Substitutions in a Minibinder Against an ArsR Family Regulator

The target is an ArsR family transcriptional regulator from Thermofilaceae, or possibly one domain of it. The site is a largely helical surface where hydrophobic and aromatic side chains are bordered by charged ones. All structures and binding effects described here are predictions, and nothing has been measured.

Target sequence: MRAGGSYSASDDIEEEFASLVPRRSQGYLRVFVFFVKKYLEDPSQAFSAYAVEKEVASVSRARPILDWLARKGYLKVVEAGPVTYYRLNTEKRIVRLILDLFKQS

Starting binder sequence: SEEELEEELENAILRVKLRAFVDRNRGRLKGNGLSDEEIEEVFERTLAFLRDINKEVFEEEAAAQ

The predicted pose of the binder on its target:
């Protein structure tokens, strides 16, 4: 909350959403919300575990979280090359409903 | 059992907190085009999603003993 000095409404929603789970569960939630917010910026974005670890400060090891989210269908694996990329799976209904929760009009 | 009671209490607390959260955001959800039925679906599916996360994290901690 120190970079740039301003807060977006989606950051407030994220903090309320994160408060619904115990601290130990927040990493999973924050990685998922990262993808939700990125999708709302640009639906074509995909991210590696390394990129997630650089952007989600509270998560040092993103790969297990990403693999779980993909296994459950909340994310899709985009590439099968030497680096795995993940994208939000908007074909899953809960994902579309959560997007509406974070959408700013 | 005592374990079952604790789990039921934790689930009840999550339900109350999530209901309040959804209600605070109801106006925005309606503004984005969701019906009352869809907003209730947001509640139910989000509840399942959050319980799924909590269960995965619990199982990870148990496995890391």
């Amino acid at each position: 909350m120190r970079a740039g000095g301003s807060y977006s409404a989606s950051d407030d929603i994220e903090e309320e959403f994160a408060s619904l789970v115990p601290r130990r569960s927040q990493g999973y939630l924050r990685v998922f919300v990262f993808f939700v917010k990125k999708y709302l910026e640009d639906p074509s974005q995909a991210f590696s575990a390394y990129a997630v670890e650089k952007e989600v400060a509270s998560v040092s090891r993103a790969r297990p979280i990403l693999d779980w989210l993909a296994r459950k269908g909340y994310l899709k694996v985009v590439e099968a090359g030497p680096v795995t990329y993940y994208r939000l799976n908007t074909e899953k209904r809960i994902v579309r409903l959560i997007l509406d929760l974070f959408k700013q009009s | 059992s005592e374990e079952e009671l604790e789990e039921e209490l934790e689930n009840a607390i999550l339900r109350v907190k999530l209901r309040a959260f959804v209600d605070r955001n109801r106006g925005r959800l309606k503004g984005n085009g969701l019906s009352d039925e869809e907003i209730e679906e947001v509640f139910e599916r989000t509840l399942a999603f959050l319980r799924d996360i909590n269960k995965e994290v619990f199982e990870e901690e148990a496995a890391a003993q």

The binder has 65 residues and meets the target with two helices joined by a loop. Each candidate is compared with the baseline, the best design up to that point, which is initially the starting binder. Substitutions are always in the binder, and residues in three-letter form are the target's unless marked otherwise.

The first candidate changes leucine 29 to glutamate, glutamate 41 to glutamine and arginine 45 to asparagine. The leucine packs on Asp100 and Leu101, the glutamate forms a salt bridge with Arg93, and the arginine lies against Ile94 and the like-charged Arg93. Predicted affinity falls sharply. Position 29 now only grazes Leu101, and the salt bridge becomes a hydrogen bond. These losses probably outweigh any relief of repulsion.

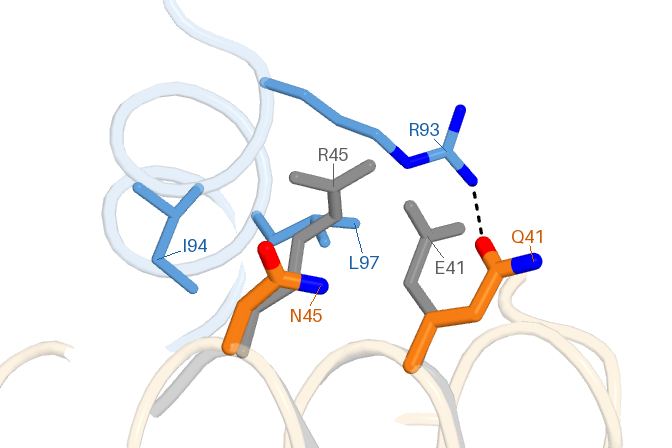
Arginine 45 to asparagine and glutamate 41 to glutamine near Arg93, Ile94 and Leu97, with old side chains gray, new ones orange and target residues blue. Throughout, dashed lines are the polar contacts of just the one model drawn; the text counts only contacts that most of the models share.

Further along the second helix, glutamate 56 to aspartate is paired with glutamate 61 to lysine. The former packs on Tyr28 and hydrogen bonds to Trp68, while the latter forms a salt bridge with Arg24. The candidate ranks far worse. The aspartate gains a salt bridge to Lys72 but leaves Tyr28, and the lysine hardly reaches Arg24, whose charge likely repels it.

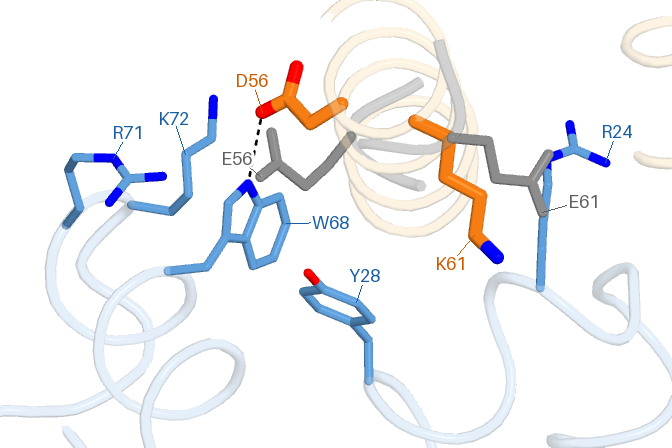
Glutamate 56 to aspartate and glutamate 61 to lysine, with Arg24, Tyr28, Trp68 and Lys72.

Next come leucine 34 to lysine, isoleucine 53 to arginine and asparagine 54 to tyrosine. The leucine rests on Asp100, the isoleucine sits among Ser25, Tyr28, Leu29 and Trp68, and the asparagine hydrogen bonds to Ser25. This combination ranks far worse, and no reliable binding arrangement emerges. A long, charged side chain in the mostly nonpolar pocket around position 53 is a plausible cause.

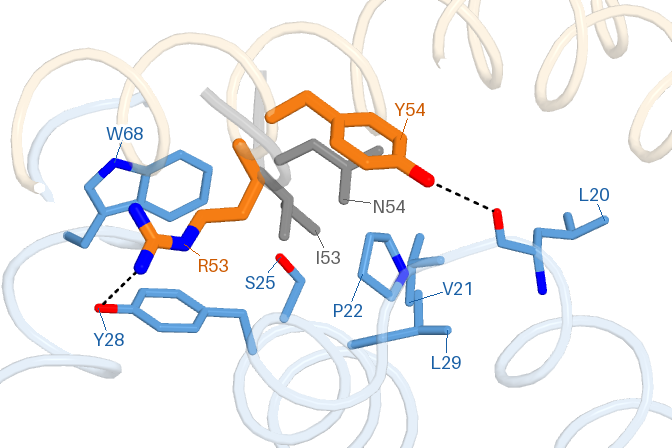
Isoleucine 53 to arginine and asparagine 54 to tyrosine, with Ser25, Tyr28, Leu29 and Trp68.

On the first helix, phenylalanine 21 to leucine accompanies asparagine 32 to serine. The ring covers Ile13, Glu16, Phe17, Leu20 and Leu101, and the asparagine hydrogen bonds to Ser105 and the Asp100 backbone. Predicted affinity falls. The leucine misses Ile13 and Leu101, and the serine loses those bonds, suggesting that both are too short.

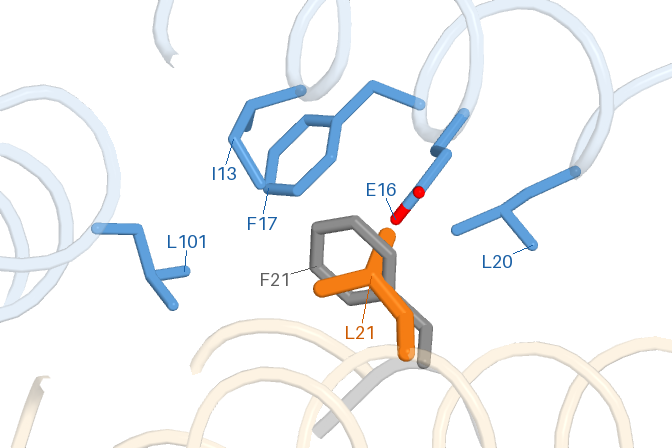
Phenylalanine 21 to leucine, with Ile13, Phe17, Leu20 and Leu101.

Another candidate takes phenylalanine 21 to asparagine, on the same patch, and glutamate 60 to isoleucine, where the glutamate hydrogen bonds to Tyr28. It ranks far worse. The asparagine bonds to Glu16 but gives up the hydrophobic packing, probably a poor exchange, and the isoleucine cannot supply the bond to Tyr28.

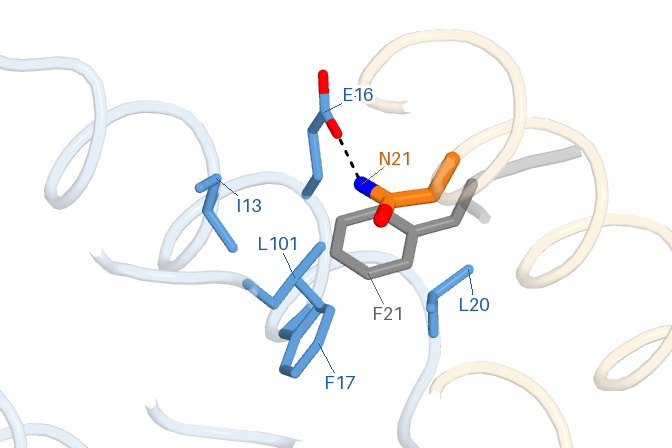
Phenylalanine 21 to asparagine, with Ile13, Glu16, Phe17 and Leu101.

Leucine 29 to isoleucine, glutamate 41 to lysine and isoleucine 53 to arginine alter the contacts with Leu101, Arg93 and the pocket beside Trp68, respectively. Predicted affinity falls steeply, and the binder's placement becomes uncertain. Arginine in the pocket is again suspect, though a lysine facing Arg93 could also contribute.

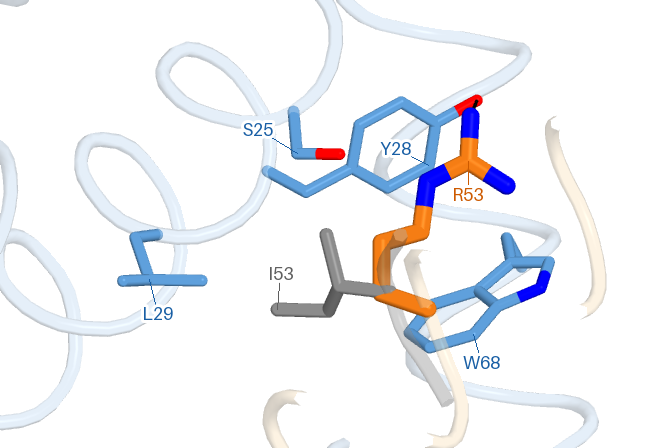
Isoleucine 53 to arginine, with Ser25, Tyr28, Leu29 and Trp68.

Two rings enter with leucine 18 to phenylalanine and leucine 34 to phenylalanine, where the leucines brush Leu20 and pack on Asp100, respectively. The result ranks far worse. Position 18 gains packing on Phe17 and Leu20, and position 34 keeps Asp100, but binder Leu29 and binder Asn32 lose their contacts with that aspartate. The added bulk may displace its neighbors.

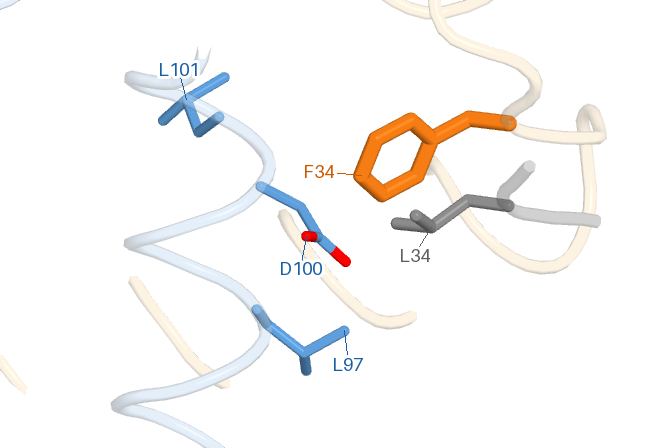
Leucine 34 to phenylalanine, with Leu97, Asp100 and Leu101.

Arginine 28 to glutamine, asparagine 32 to tyrosine and isoleucine 53 to histidine follow. The arginine and asparagine bond to the backbone of Leu101 and Asp100, respectively, and the isoleucine occupies its pocket. The candidate ranks far worse, with no dependable model of the complex. A polar ring may fit the pocket badly, although losing the arginine could matter too.

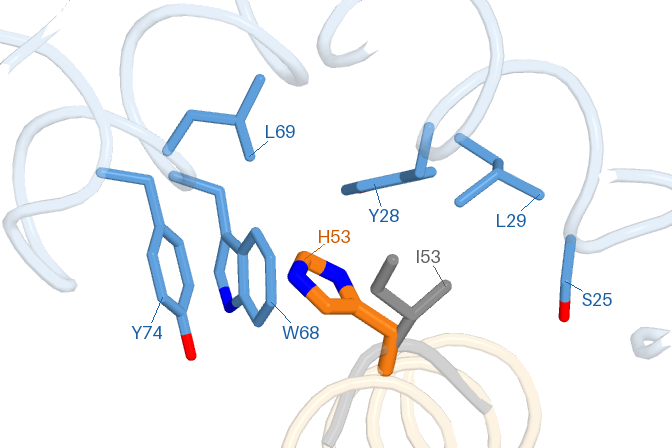
Isoleucine 53 to histidine, laid onto the earlier design's pose, with Tyr28, Leu29 and Trp68.

Asparagine 32 to tyrosine then appears with isoleucine 53 to valine, at the same contacts near Asp100 and Trp68. Predicted affinity is essentially unchanged, and the baseline stays. The valine keeps the isoleucine's partners, and the tyrosine bonds to the Lys103 backbone. This suggests that the pocket accepts a smaller aliphatic residue and that the tyrosine alone does not explain the preceding result.

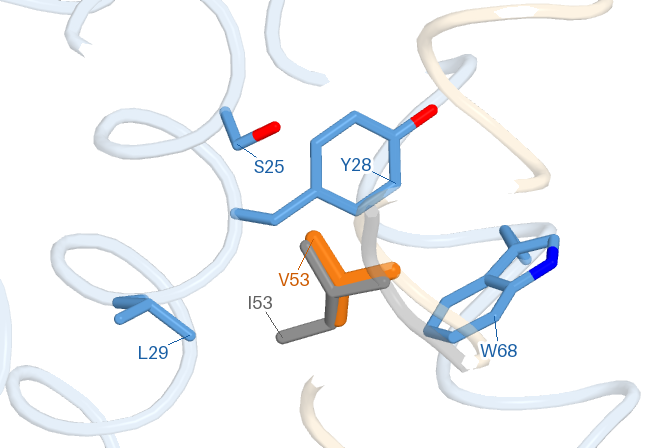
Isoleucine 53 to valine, with Ser25, Tyr28, Leu29 and Trp68.

The next candidate combines asparagine 25 to isoleucine, threonine 46 to tyrosine and valine 57 to histidine. The asparagine skims Ile13, Glu16 and Leu101, the threonine touches Phe17, and the valine packs on Arg24, Ser25 and Tyr28. It ranks far worse. The tyrosine reaches Ile94, Leu97, Ile98 and Leu101, but the histidine retains only Arg24, and binder Lys17 and binder Arg28 lose their bonds to the target backbone. The large ring may wedge the surfaces apart.

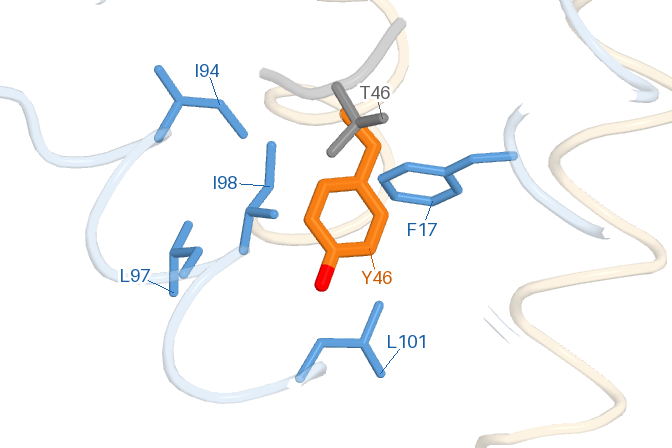
Threonine 46 to tyrosine, with Phe17, Ile94, Leu97, Ile98 and Leu101.

Leucine 14 to lysine, arginine 45 to glutamate and asparagine 54 to glutamine affect contacts with Leu20, with Arg93 and Ile94, and with Ser25, in that order. Predicted affinity drops a long way. The glutamate touches Ile94 without pairing with Arg93, and the other new side chains scarcely meet their partners. The charge reversal apparently offers little to offset those losses.

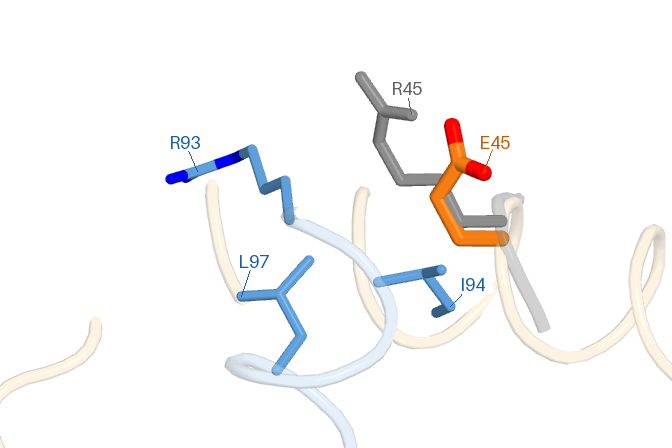
Arginine 45 to glutamate, with Arg93, Ile94 and Leu97.

Aspartate 52 to glutamate comes with glutamate 56 to histidine. The aspartate packs on Trp68 and forms a salt bridge with Lys72, while the glutamate lies against Tyr28 and bonds to Trp68. The candidate ranks better, and both substitutions enter the baseline. The longer acid keeps the salt bridge and adds a hydrogen bond to Tyr74, and the histidine packs on and bonds to both Tyr28 and Trp68. Extra reach and a polar ring seem to suit this aromatic edge, though their contributions cannot be separated.

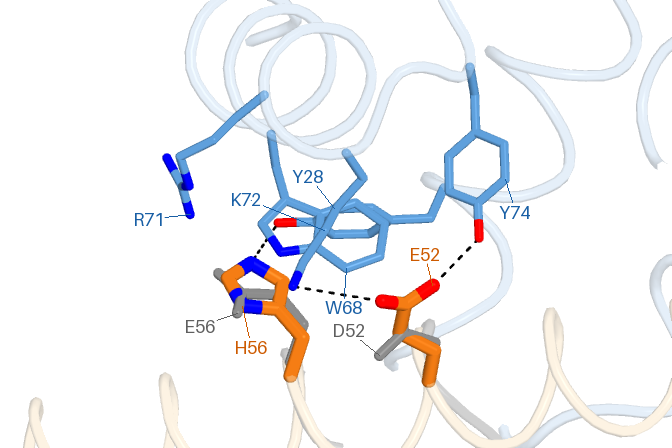
Aspartate 52 to glutamate and glutamate 56 to histidine, with Tyr28, Trp68, Lys72 and Tyr74.

On this baseline, leucine 34 to alanine, asparagine 54 to isoleucine and glutamate 61 to proline replace side chains that meet Asp100, Ser25 and Arg24, respectively. Predicted affinity falls. The isoleucine trades a hydrogen bond for packing on Val21 and Pro22, while the alanine and proline make no lasting contact. The missing salt bridge is a likely cost, and proline may also disturb the helix.

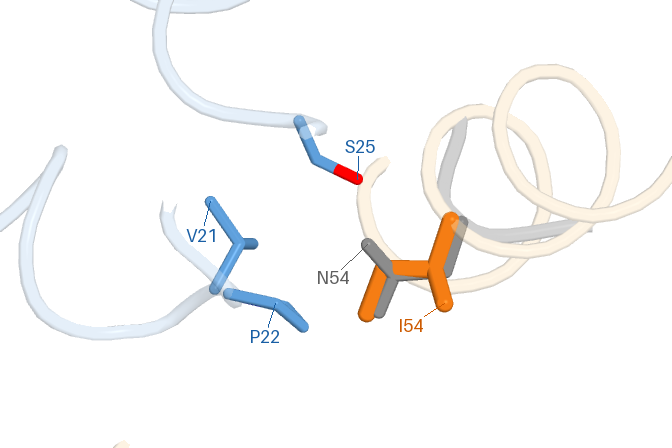
Asparagine 54 to isoleucine, with Val21, Pro22 and Ser25.

Phenylalanine 21 to leucine returns with arginine 28 to tryptophan and arginine 45 to asparagine. The phenylalanine spans its hydrophobic patch, the first arginine touches Ile13 and bonds to the Leu101 backbone, and the second faces Arg93. This set ranks far worse. The leucine misses Ile13 and Leu20, the asparagine packs on Ile94 and Leu97, and the tryptophan spreads from Asp100 to Gln104 without the backbone bond. Its broad packing probably cannot repay what is lost.

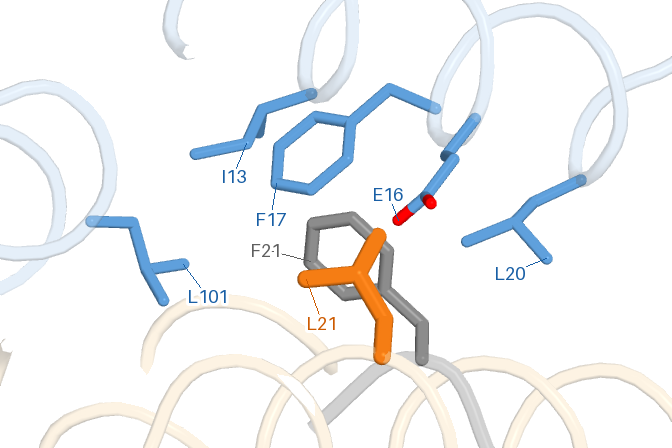
Phenylalanine 21 to leucine, with Ile13, Glu16, Phe17, Leu20 and Leu101.

Phenylalanine 21 to valine is joined by phenylalanine 49 to leucine and glutamate 61 to leucine. The first ring covers the patch around Phe17, the second packs on Leu29, Phe32 and Tyr74, and the glutamate pairs with Arg24. The candidate ranks worse. The valine retains only Glu16 and Phe17, position 49 loses Leu29, and position 61 touches Arg24 without a salt bridge. The smaller side chains likely leave both hydrophobic patches underfilled.

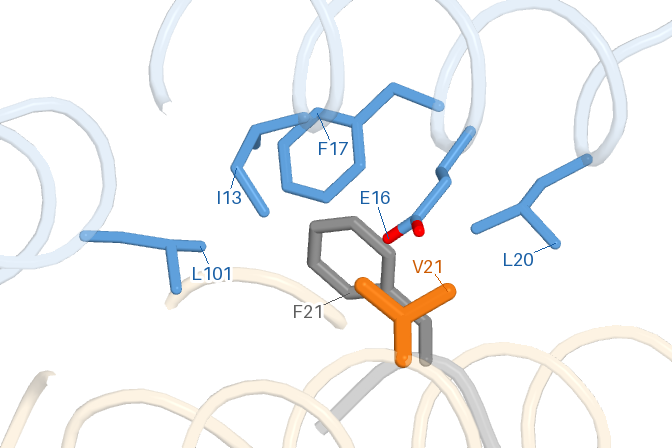
Phenylalanine 21 to valine, with Ile13, Glu16, Phe17, Leu20 and Leu101.

Asparagine 25 to histidine, arginine 45 to alanine and isoleucine 53 to valine come next. In this baseline the asparagine touches Leu101, the arginine lies against Arg93 and Ile94, and the isoleucine packs on Tyr28 and Trp68. Predicted affinity rises, and all three are carried forward. The histidine packs on Ile13 and bonds to Glu16, the alanine sits on Ile94 and Leu97, and the valine adds Leu29. Relief of repulsion may help, but candidates with asparagine or glutamate at position 45 also remove that charge and rank far worse. Alanine's small, nonpolar character may therefore matter, as may the accompanying substitutions.

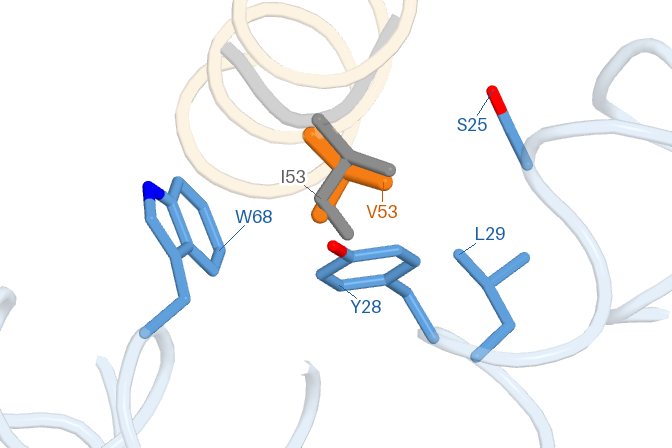
Isoleucine 53 to valine, with Ser25, Tyr28, Leu29 and Trp68.

Leucine 14 to alanine, phenylalanine 21 to glutamate and valine 42 to alanine change hydrophobic residues that cover Leu20, the Phe17 patch, and Leu97 and Leu101, respectively. The design ranks worse. Position 42 keeps its partners, but position 14 nearly loses Leu20, and the glutamate touches only the like-charged Glu16. Lost packing and new repulsion probably act together.

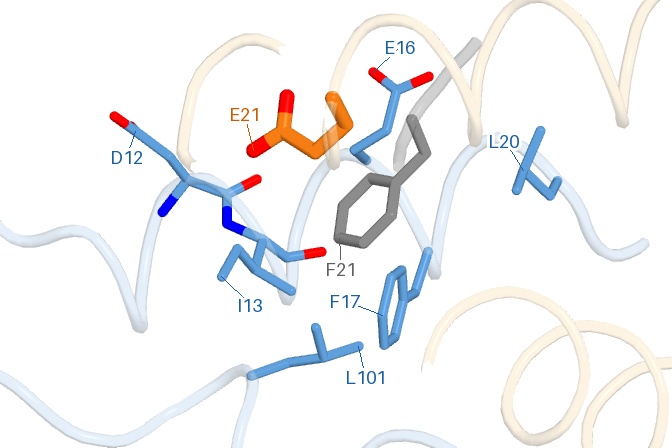
Phenylalanine 21 to glutamate, with Ile13, Glu16, Phe17 and Leu20.

Leucine 34 to proline and glutamate 60 to valine replace the loop's contact with Asp100 and a hydrogen bond to Tyr28. Predicted affinity falls. The proline still packs on Asp100, whereas the valine has no stable partner, so the lost bond or a stiffened loop may be responsible.

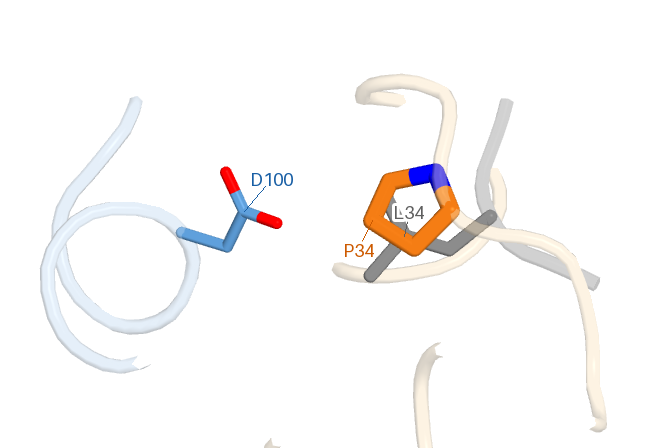
Leucine 34 to proline, with Asp100.

The best design overall carries asparagine 25 to histidine, arginine 45 to alanine, aspartate 52 to glutamate, isoleucine 53 to valine and glutamate 56 to histidine. It ranks better than the starting binder, and its interface is predicted with confidence.

Final binder sequence: SEEELEEELENAILRVKLRAFVDRHRGRLKGNGLSDEEIEEVFEATLAFLREVNKHVFEEEAAAQ

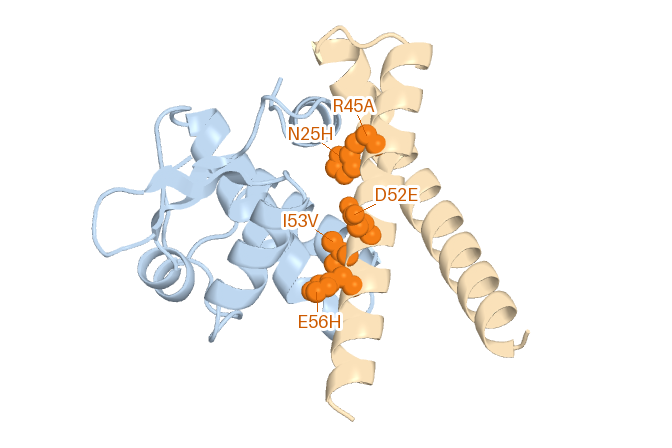
The final complex, with the target pale blue, the binder pale orange and side chains that differ from the start as orange spheres.

Although no substitution is tested alone, the predictions favor a hydrophobic center built on binder Phe21, over Ile13, Phe17, Leu20 and Leu101, and binder Phe49, against Leu29, Phe32 and Tyr74. Binder leucines at 14, 29, 34 and 50 support it. Position 53 suits valine or isoleucine in the pocket beside Tyr28 and Trp68, and the best design keeps positions 45 and 46 small.

Around that center, the predictions favor binder glutamates at 41, 52 and 61 opposite Arg93, Lys72 and Arg24, and another at 60 bonding to Tyr28. They also favor histidines at 25 and 56, and retaining the hydrogen bonds of binder Arg28 and binder Asn54. They argue against shrinking or charging position 21, placing arginine or histidine at 53, setting lysine against the target's arginines, and adding bulk that gains local contacts at the expense of neighboring bonds.